# Fitting a minibinder to a bacterial DUF6265 protein

The site on this bacterial DUF6265 domain-containing protein posed a problem of mixed chemistry. Aromatic and aliphatic side chains, which favor burial, lay beside charged groups and exposed backbone, which need hydrogen-bond partners if they are to give up water. An 81-residue minibinder had to accommodate both.

Target sequence: MKTFIIIAFILKGFVLTTNAYTQSEKELEPKLENITWISGNWKGEAFGGQTEENWSKPSGGSMMATFKLINDGSVTFYEIEVIREVNNTLVLQLKHFNNKLEGWETKDETVDFPLKRITKNKVEFEGMTFENISPNEMNVYVGVKHKDGTVETVKFNYKRDKCN

Starting binder: MEEKKEKLSKEEVKKMAQEGLDEINSNDEYDPKEIFDLIKEIPDNYSNPKLEELFKAIEKIEDPILNRILQLVFLKEILKL

Modelled complex:
Amino acid sequence: MKTFIIIAFILKGFVLTTNAYTQSEKELEPKLENITWISGNWKGEAFGGQTEENWSKPSGGSMMATFKLINDGSVTFYEIEVIREVNNTLVLQLKHFNNKLEGWETKDETVDFPLKRITKNKVEFEGMTFENISPNEMNVYVGVKHKDGTVETVKFNYKRDKCN
Amino acid sequence: MEEKKEKLSKEEVKKMAQEGLDEINSNDEYDPKEIFDLIKEIPDNYSNPKLEELFKAIEKIEDPILNRILQLVFLKEILKL
Repeated sequence: MKTFIIIAFILKGFVLTTNAYTQSEKELEPKLENITWISGNWKGEAFGGQTEENWSKPSGGSMMATFKLINDGSVTFYEIEVIREVNNTLVLQLKHFNNKLEGWETKDETVDFPLKRITKNKVEFEGMTFENISPNEMNVYVGVKHKDGTVETVKFNYKRDKCN
Repeated sequence: MEEKKEKLSKEEVKKMAQEGLDEINSNDEYDPKEIFDLIKEIPDNYSNPKLEELFKAIEKIEDPILNRILQLVFLKEILKL
């Protein structure tokens, strides 16, 4: 068969390969040392406003973060988050606070996201996934349930904050 | 007896929005349905594309945390009128 057909199959194969990228990758151990790329100061946009998310490096079996949404020059709400090594796995836990740092959850309640798996460039929790795009770019995906039973994924595209 | 939605002044609408924000931020008194009903009482003549998009999201989303966030953002947007 002539060269033209081979070229066409290569181009189609390239496109199909990109569509099929979701195959399995090697699973890493559920250790904070395998997710250190999450640490740092991140800025994004959501809900018509600016978001800031700041993650510590691992220490004491934990990574800790703060989050805020800013609309029109003032904070709409805050979060405090941790990722902890527990029972040979990880759990992400968070609480929400109003703009006066009064909690939405009761004192004994947290919102919990158990770990599903870690791969080279993804940390998958149940309902929340972190994706390593580059040293200065990270995506966070949050699953959102609609009233009709469908689930929509909300994407936070974060850029690492540059010191000025 | 049916009650018709009356047109409200901009100042009255902003007062409604601030009252809603105060309720959401009270935590213990926050009722998502009550705030949604308040949002529905805001006359359509104050809508814009951003408010319309937020309202549709509030109607569609079941997640109570995300719904609360959207209600906060909607009411803050009304204060800008």

All structures and binding changes described here were computed predictions, not experimental observations. Each design was made by substitution in the best binder so far, the incumbent, and compared with it.

## 1. Positions 25, 68 and 80

Changing asparagine 25 to phenylalanine, arginine 68 to methionine and lysine 80 to serine was predicted to destabilize the complex severely. In the starting binder, Asn25 made a backbone hydrogen bond with target Asn98, Arg68 lay against target Trp104, and Lys80 formed a salt bridge with target Asp72. The variant could not be placed reliably, so its contacts offered no explanation.

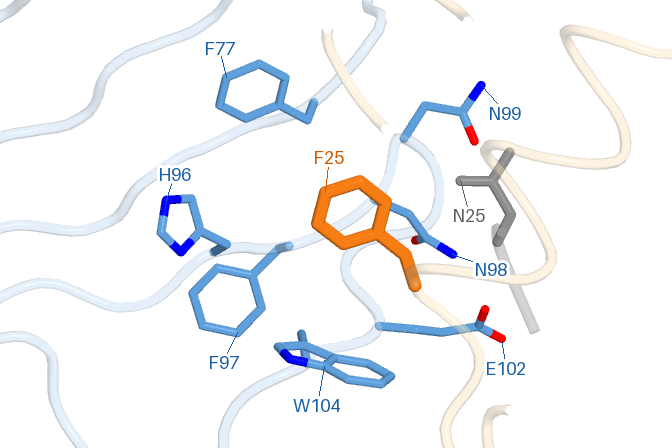
Asparagine 25 to phenylalanine, with the old side chain gray, the new one orange, and target residues including Asn98, Asn99 and Trp104 blue. Only one of the repeated predictions is pictured each time, with dashes for its possible hydrogen bonds; a bond that most other predictions lack is treated as absent in the text.

## 2. Position 62

Glutamate 62 to aspartate was predicted to be tolerated, with no clear gain. The shorter loop residue stopped packing against target Lys145 but kept its backbone hydrogen bond to it, and still touched target His146 and Lys147. Backbone pairing probably mattered more here than side-chain reach. The incumbent stayed.

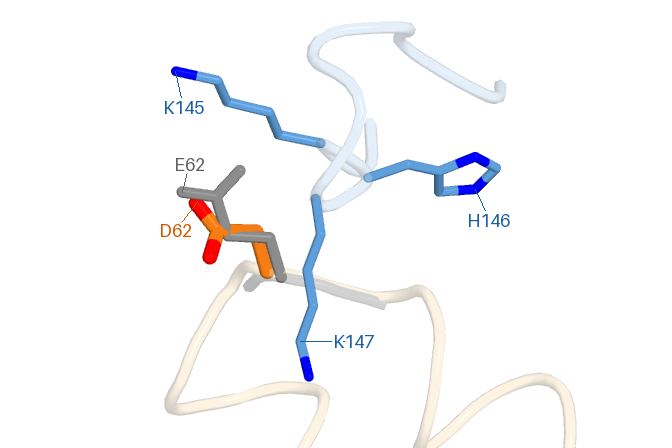
Glutamate 62 to aspartate beside target Lys145, His146 and Lys147.

## 3. Positions 27, 68 and 72

Together, asparagine 27 to histidine, arginine 68 to tryptophan and leucine 72 to glutamine were predicted to be damaging. The binder's Trp68 spread across target Phe77, His96, Phe97, Asn98 and Trp104. However, its His27 lost the hydrogen bonds to the backbone of target Glu102 and Gly103, and its Gln72 and Ile69 no longer reached Trp104. The broader aromatic contact apparently did not repay these losses.

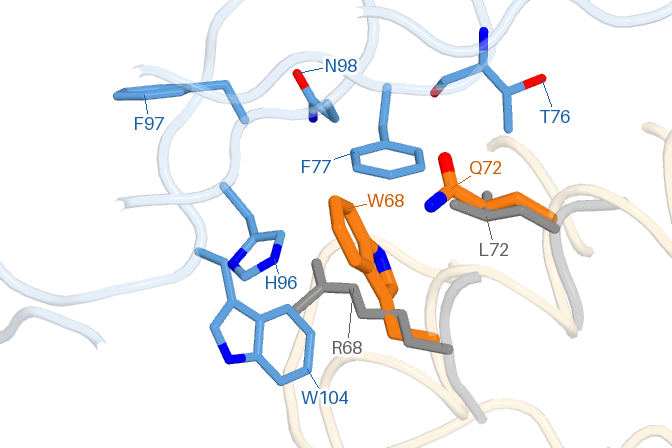
Arginine 68 to tryptophan and leucine 72 to glutamine near target Thr76, Phe77, His96 and Trp104.

## 4. Position 80

On its own, lysine 80 to serine was predicted to stabilize the complex, and this design became the incumbent. The serine, on helix 4, still touched target Asp72 but gave up the salt bridge, so the contacts did not explain the gain. Possibly an exposed ion pair returned too little for the cost of immobilizing and partly desolvating a lysine.

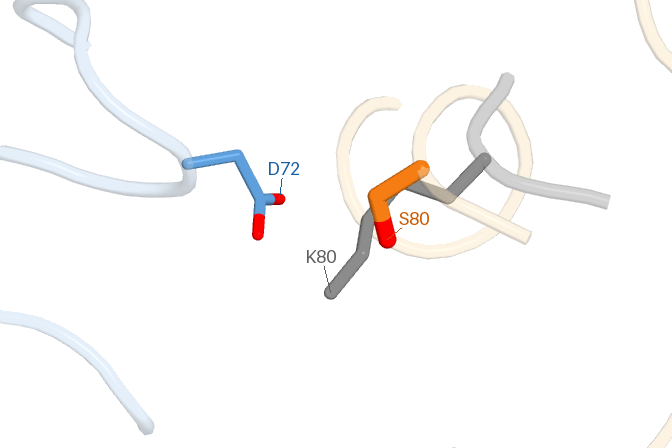
Lysine 80 to serine next to target Asp72.

## 5. Positions 66, 68 and 76

Leucine 66 to glycine, arginine 68 to aspartate and lysine 76 to glutamine were predicted to be highly damaging. The binder's Lys76 had hydrogen-bonded to the backbone of target Asn71 and Ser74 and to the Ser74 and Thr76 side chains; glutamine only grazed this site. Glycine, which also tends to weaken helices, lost the contact with target Val144. Aspartate still touched target Trp104, but binder Asn27 lost its hydrogen bonds.

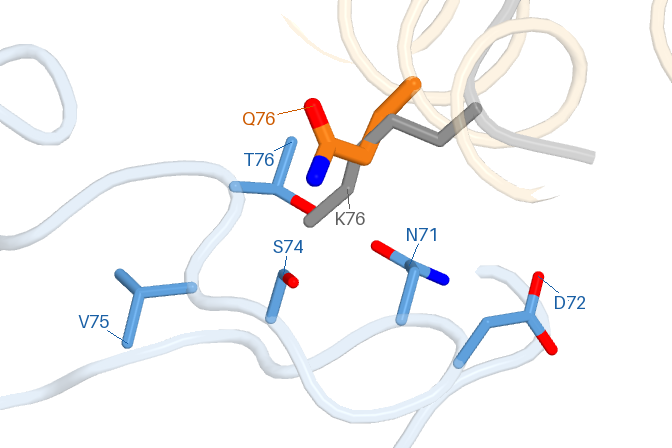
Lysine 76 to glutamine near target Asn71, Ser74 and Thr76.

## 6. Positions 27, 61, 76 and 77

This design changed asparagine 27 to phenylalanine, isoleucine 61 to glutamine, lysine 76 to histidine and glutamate 77 to histidine, and was predicted to destabilize the complex greatly. The binder's His77 replaced a like-charge encounter with target Asp72 by a hydrogen bond. That was probably outweighed by losses elsewhere: binder Phe27 and His76 lacked their predecessors' hydrogen bonds, and Gln61 only brushed target Val144.

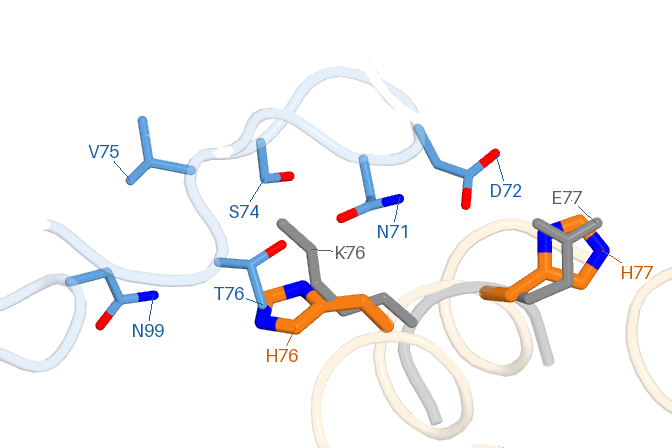
Lysine 76 to histidine and glutamate 77 to histidine near target Asn71, Asp72, Ser74 and Thr76.

## 7. Positions 25, 76, 77 and 80

Asparagine 25 to histidine, lysine 76 to glutamine, glutamate 77 to histidine and serine 80 to lysine were predicted to be very damaging. The binder's His25 kept the backbone bond to target Asn98, and its His77 again bonded to target Asp72. Glutamine reached the backbone of target Asn71 and Ser74 but missed the hydroxyl groups, suggesting that a neutral amide could only partly imitate lysine. The earlier favorable substitution at 80 had also been reversed.

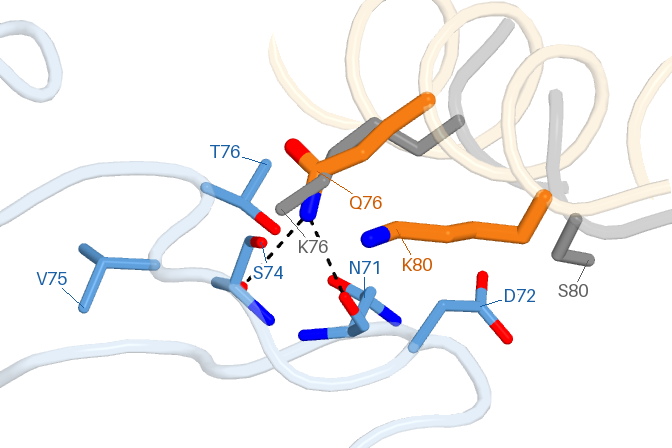
Lysine 76 to glutamine and serine 80 to lysine near target Asn71, Asp72, Ser74 and Thr76.

## 8. Position 3

Glutamate 3 to lysine was predicted to leave stability essentially unchanged. Neither residue made a steady target contact from this loop near the binder's N terminus, which likely explained why a charge reversal mattered so little. It was not kept.

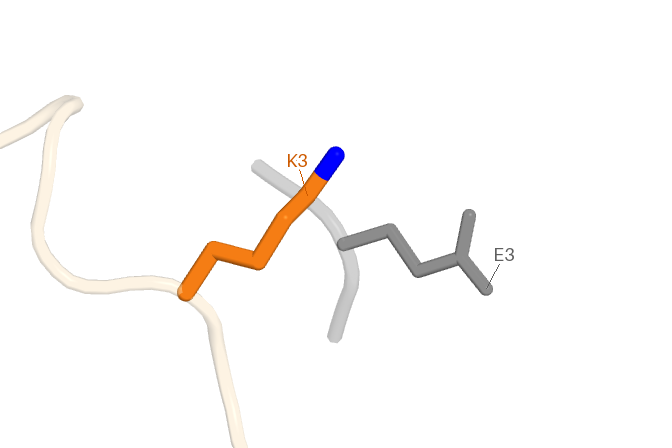
Glutamate 3 to lysine, with the old binder overlaid on the new pose and no target residue near enough to draw.

## 9. Positions 60, 62, 76 and 77

Combining lysine 60 to methionine, glutamate 62 to histidine, lysine 76 to asparagine and glutamate 77 to asparagine was predicted to destabilize the complex sharply. Binder positions 60 and 62 kept their backbone bonds, though methionine lost the incumbent's salt bridge to target Glu152. The binder's Asn76 scarcely reached target Thr76 and was probably too short for lysine's hydrogen bonds, while its Asn77 made no steady contact.

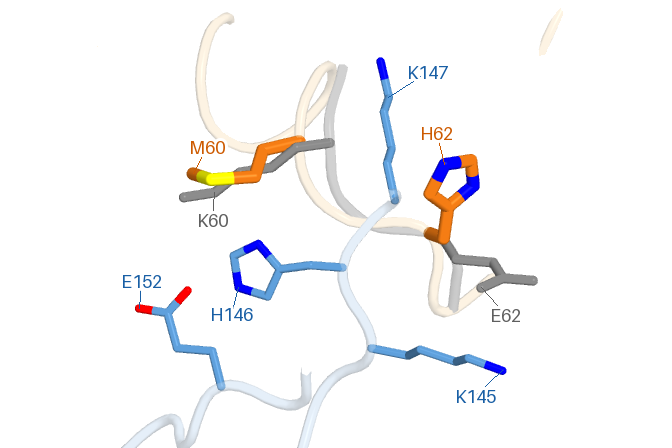
Glutamate 62 to histidine and lysine 60 to methionine beside target Lys145, His146, Lys147 and Glu152.

## 10. Positions 60, 61 and 68

Lysine 60 to arginine, isoleucine 61 to valine and arginine 68 to isoleucine were predicted to be severely damaging. Yet the arginine kept the salt bridge and added a hydrogen bond to target His146, valine still touched target Val144, and isoleucine still met target Trp104. The visible loss lay elsewhere, in the bonds from binder Asn27 to target Glu102 and Gly103. Local contacts did not account for so large a drop.

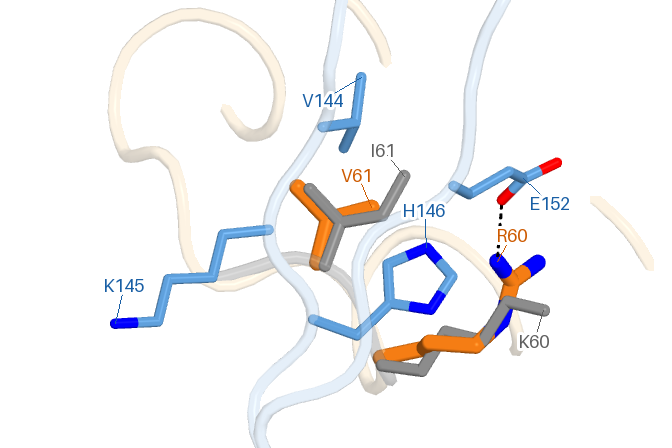
Lysine 60 to arginine and isoleucine 61 to valine near target Val144, His146 and Glu152.

## 11. Positions 66, 72 and 76

Changing leucine 66 to phenylalanine, leucine 72 to tryptophan and lysine 76 to alanine was predicted to destabilize the complex strongly. The binder's Phe66 reached target Phe47 as well as Val144, but its Val73 lost Phe47 and its Trp72 missed target Trp104. Alanine abandoned lysine's polar site altogether. Added hydrophobic bulk seemed unable to compensate.

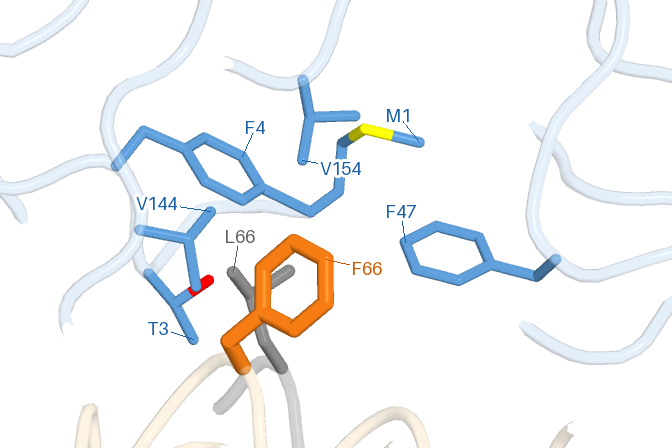
Leucine 66 to phenylalanine near target Phe47 and Val144.

## 12. Positions 62, 68, 69 and 76

Glutamate 62 to aspartate, arginine 68 to isoleucine, isoleucine 69 to tyrosine and lysine 76 to tyrosine were predicted to be highly damaging. No trustworthy binding arrangement emerged. Since the aspartate had been tolerated alone, suspicion fell on the helix 4 changes. The binder's Ile69 had sat against target Phe47, Phe77 and Trp104, where tyrosine may have been too large.

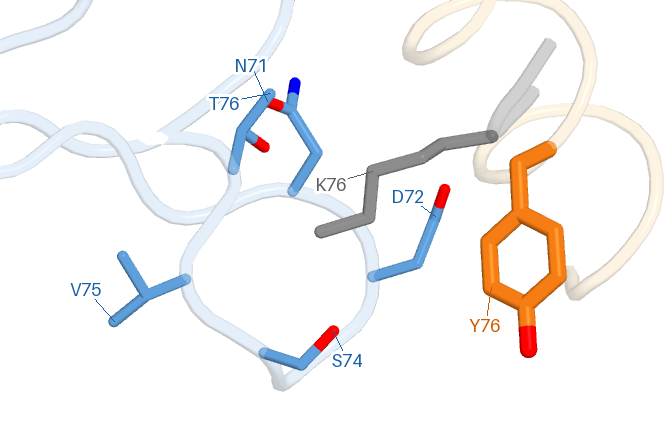
Lysine 76 to tyrosine, with the variant overlaid on the earlier design's pose near target Asn71, Ser74 and Thr76.

## 13. Positions 61, 62 and 76

Isoleucine 61 to asparagine, glutamate 62 to serine and lysine 76 to leucine were predicted to destabilize the complex. Serine preserved the backbone pairing with target Lys145, while asparagine only skimmed target Val144. Leucine rested against target Asn71 and Thr76 but had no side-chain hydrogen-bond donor, suggesting that merely occupying this site was insufficient.

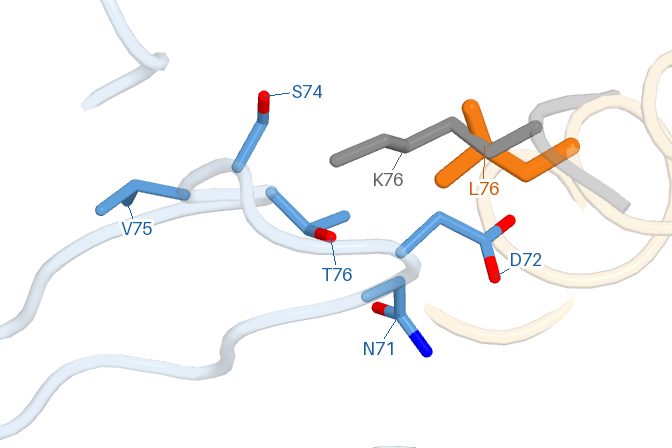
Lysine 76 to leucine near target Asn71, Ser74 and Thr76.

## 14. Positions 65, 68, 70 and 76

With isoleucine 65 to serine, arginine 68 to tryptophan, leucine 70 to isoleucine and lysine 76 to glutamine, the design was predicted to destabilize the complex severely. Its placement was too uncertain to interpret. The binder's Ile65 had covered target His96 and Trp104, and its Leu70 had touched target Phe47, so both hydrophobic packing and the lysine's hydrogen bonds may have suffered.

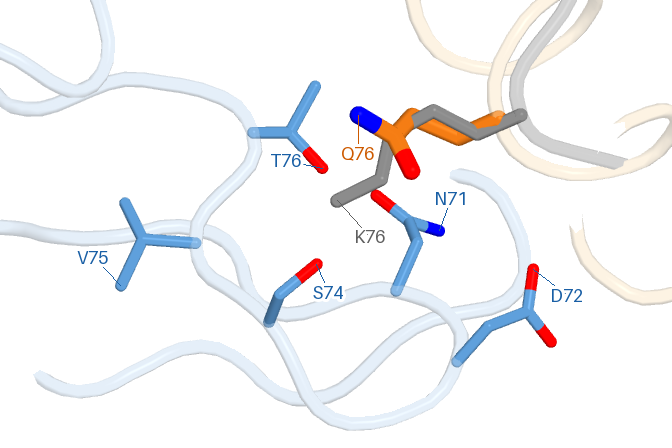
Lysine 76 to glutamine, with the variant overlaid on the earlier design's pose beside target Asn71, Ser74 and Thr76.

## 15. Positions 60, 61, 66 and 71

Lysine 60 to arginine, isoleucine 61 to valine, leucine 66 to methionine and glutamine 71 to methionine were predicted to be advantageous, and all passed into the new incumbent. The binder's flexible Met66 reached target Phe47 as well as Val144, a plausible but unisolated source of the gain. Its Met71 made no steady contact, Val61 still touched Val144, and Arg60 lacked the salt bridge to target Glu152. Design 10 had shared the substitutions at 60 and 61, which pointed to the isoleucine at 68 as its likely liability.

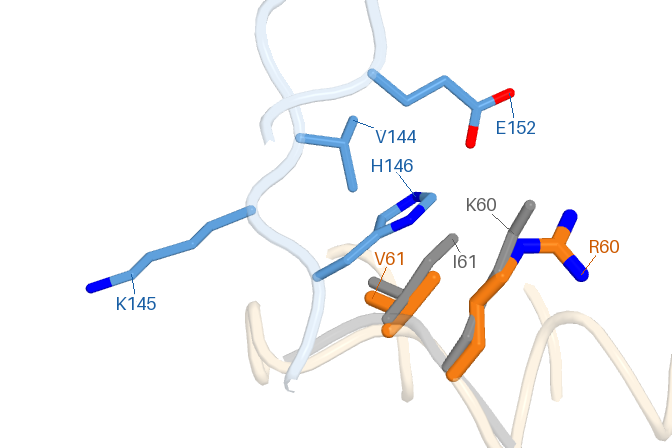
Lysine 60 to arginine and isoleucine 61 to valine beside target Val144, Lys145, His146 and Glu152.

## 16. Position 65

Isoleucine 65 to methionine was predicted to be tolerated but brought no improvement, so it was not kept. Methionine retained target His96 and traded Val111 for Trp104 and Glu105. Binder Asn27 regained a bond to target Glu102, while binder Asp63 lost its backbone bond to target Lys145. These exchanges apparently balanced out.

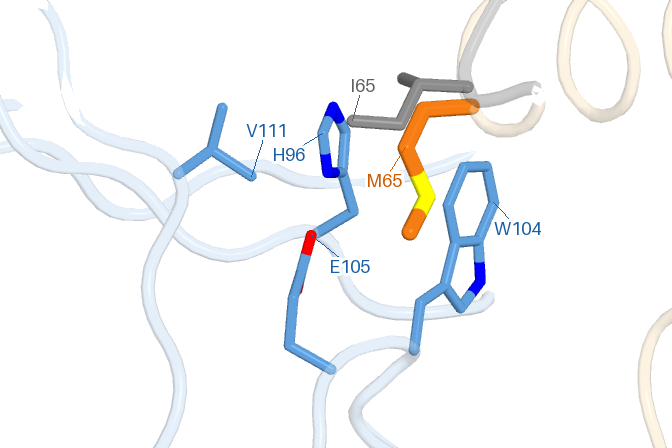
Isoleucine 65 to methionine among target His96, Trp104, Glu105 and Val111.

## 17. Positions 60, 62 and 63

Arginine 60 to glutamine, glutamate 62 to aspartate and aspartate 63 to methionine were predicted to be about neutral, leaving the incumbent in place. Binder positions 60 and 62 lost some packing, and 62 lost a salt bridge to target Lys145, but both kept their backbone bonds. Methionine exchanged a backbone bond for packing against target Val144 and Lys145. This stretch again appeared forgiving of side-chain changes.

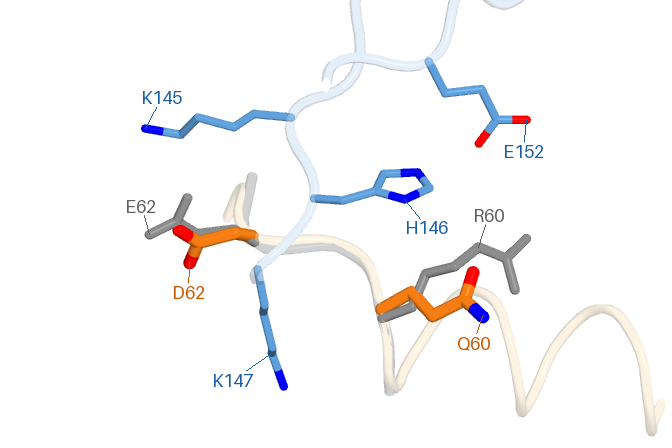
Glutamate 62 to aspartate and arginine 60 to glutamine near target Lys145, His146, Lys147 and Glu152.

## 18. Positions 26, 44 and 67

Serine 26 to aspartate, aspartate 44 to glutamine and asparagine 67 to leucine were predicted to stabilize the complex, giving a new incumbent. None of these positions touched the target steadily before or after. Binder Asn27 regained its bond to target Glu102, but other contacts lapsed, including that of binder Val61 with target Val144. The contacts left the gain unexplained, although glutamine and leucine suit helices better than the residues they replaced and may have steadied the fold.

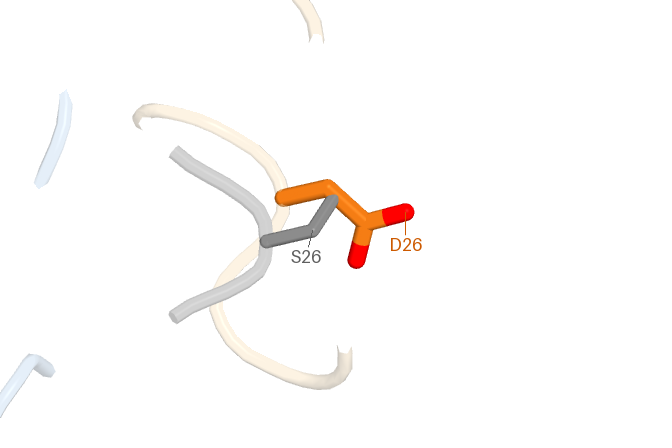
Serine 26 to aspartate, with no target residue near enough to draw.

## The resulting binder

Design 18 was the best overall and carried the substitutions from designs 4, 15 and 18. It was predicted to bind far better than the starting binder, with a confidently modelled interface.

Final binder: MEEKKEKLSKEEVKKMAQEGLDEINDNDEYDPKEIFDLIKEIPQNYSNPKLEELFKAIERVEDPIMLRILMLVFLKEILSL

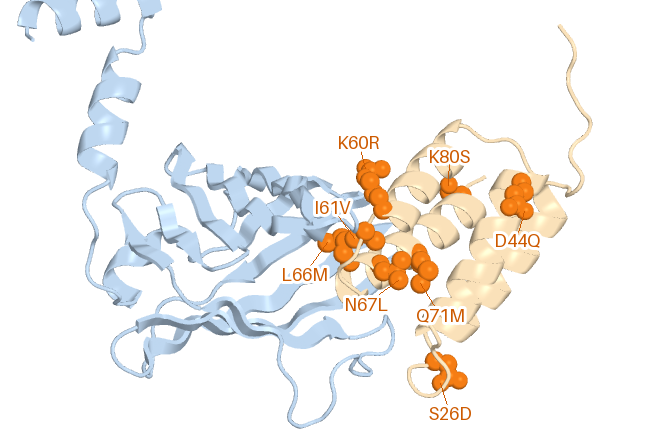
The final complex, with the target pale blue, the binder pale orange and side chains that differ from the start shown as orange spheres.

## What the predictions favored

The predictions favored a hydrophobic face on helix 4 made of medium-sized aliphatic side chains. The binder's Met66, Ile69, Leu70 and Val73 gathered around target Phe47, its Ile69 and Leu72 met target Trp104, and position 65 took isoleucine or methionine against target His96. Designs that put aromatics or small or polar residues on this face all fared worse, though other substitutions always accompanied them.

Around that face, the predictions favored binder Lys76 donating hydrogen bonds to target Asn71, Ser74 and Thr76, Arg68 lying against target Trp104, and Asn27 bonding to the backbone of target Glu102 and Gly103. Every design that replaced one of these lost ground, although none was replaced alone. Binder positions 60 and 62 accepted several side chains while pairing with the backbone of target Lys147 and Lys145, and position 61 did best with isoleucine or valine.

Serine was preferred to lysine at binder position 80, beside target Asp72. Overall, the predictions argued against giving up the established hydrogen bonds for extra bulk, and against assuming that a salt bridge must help.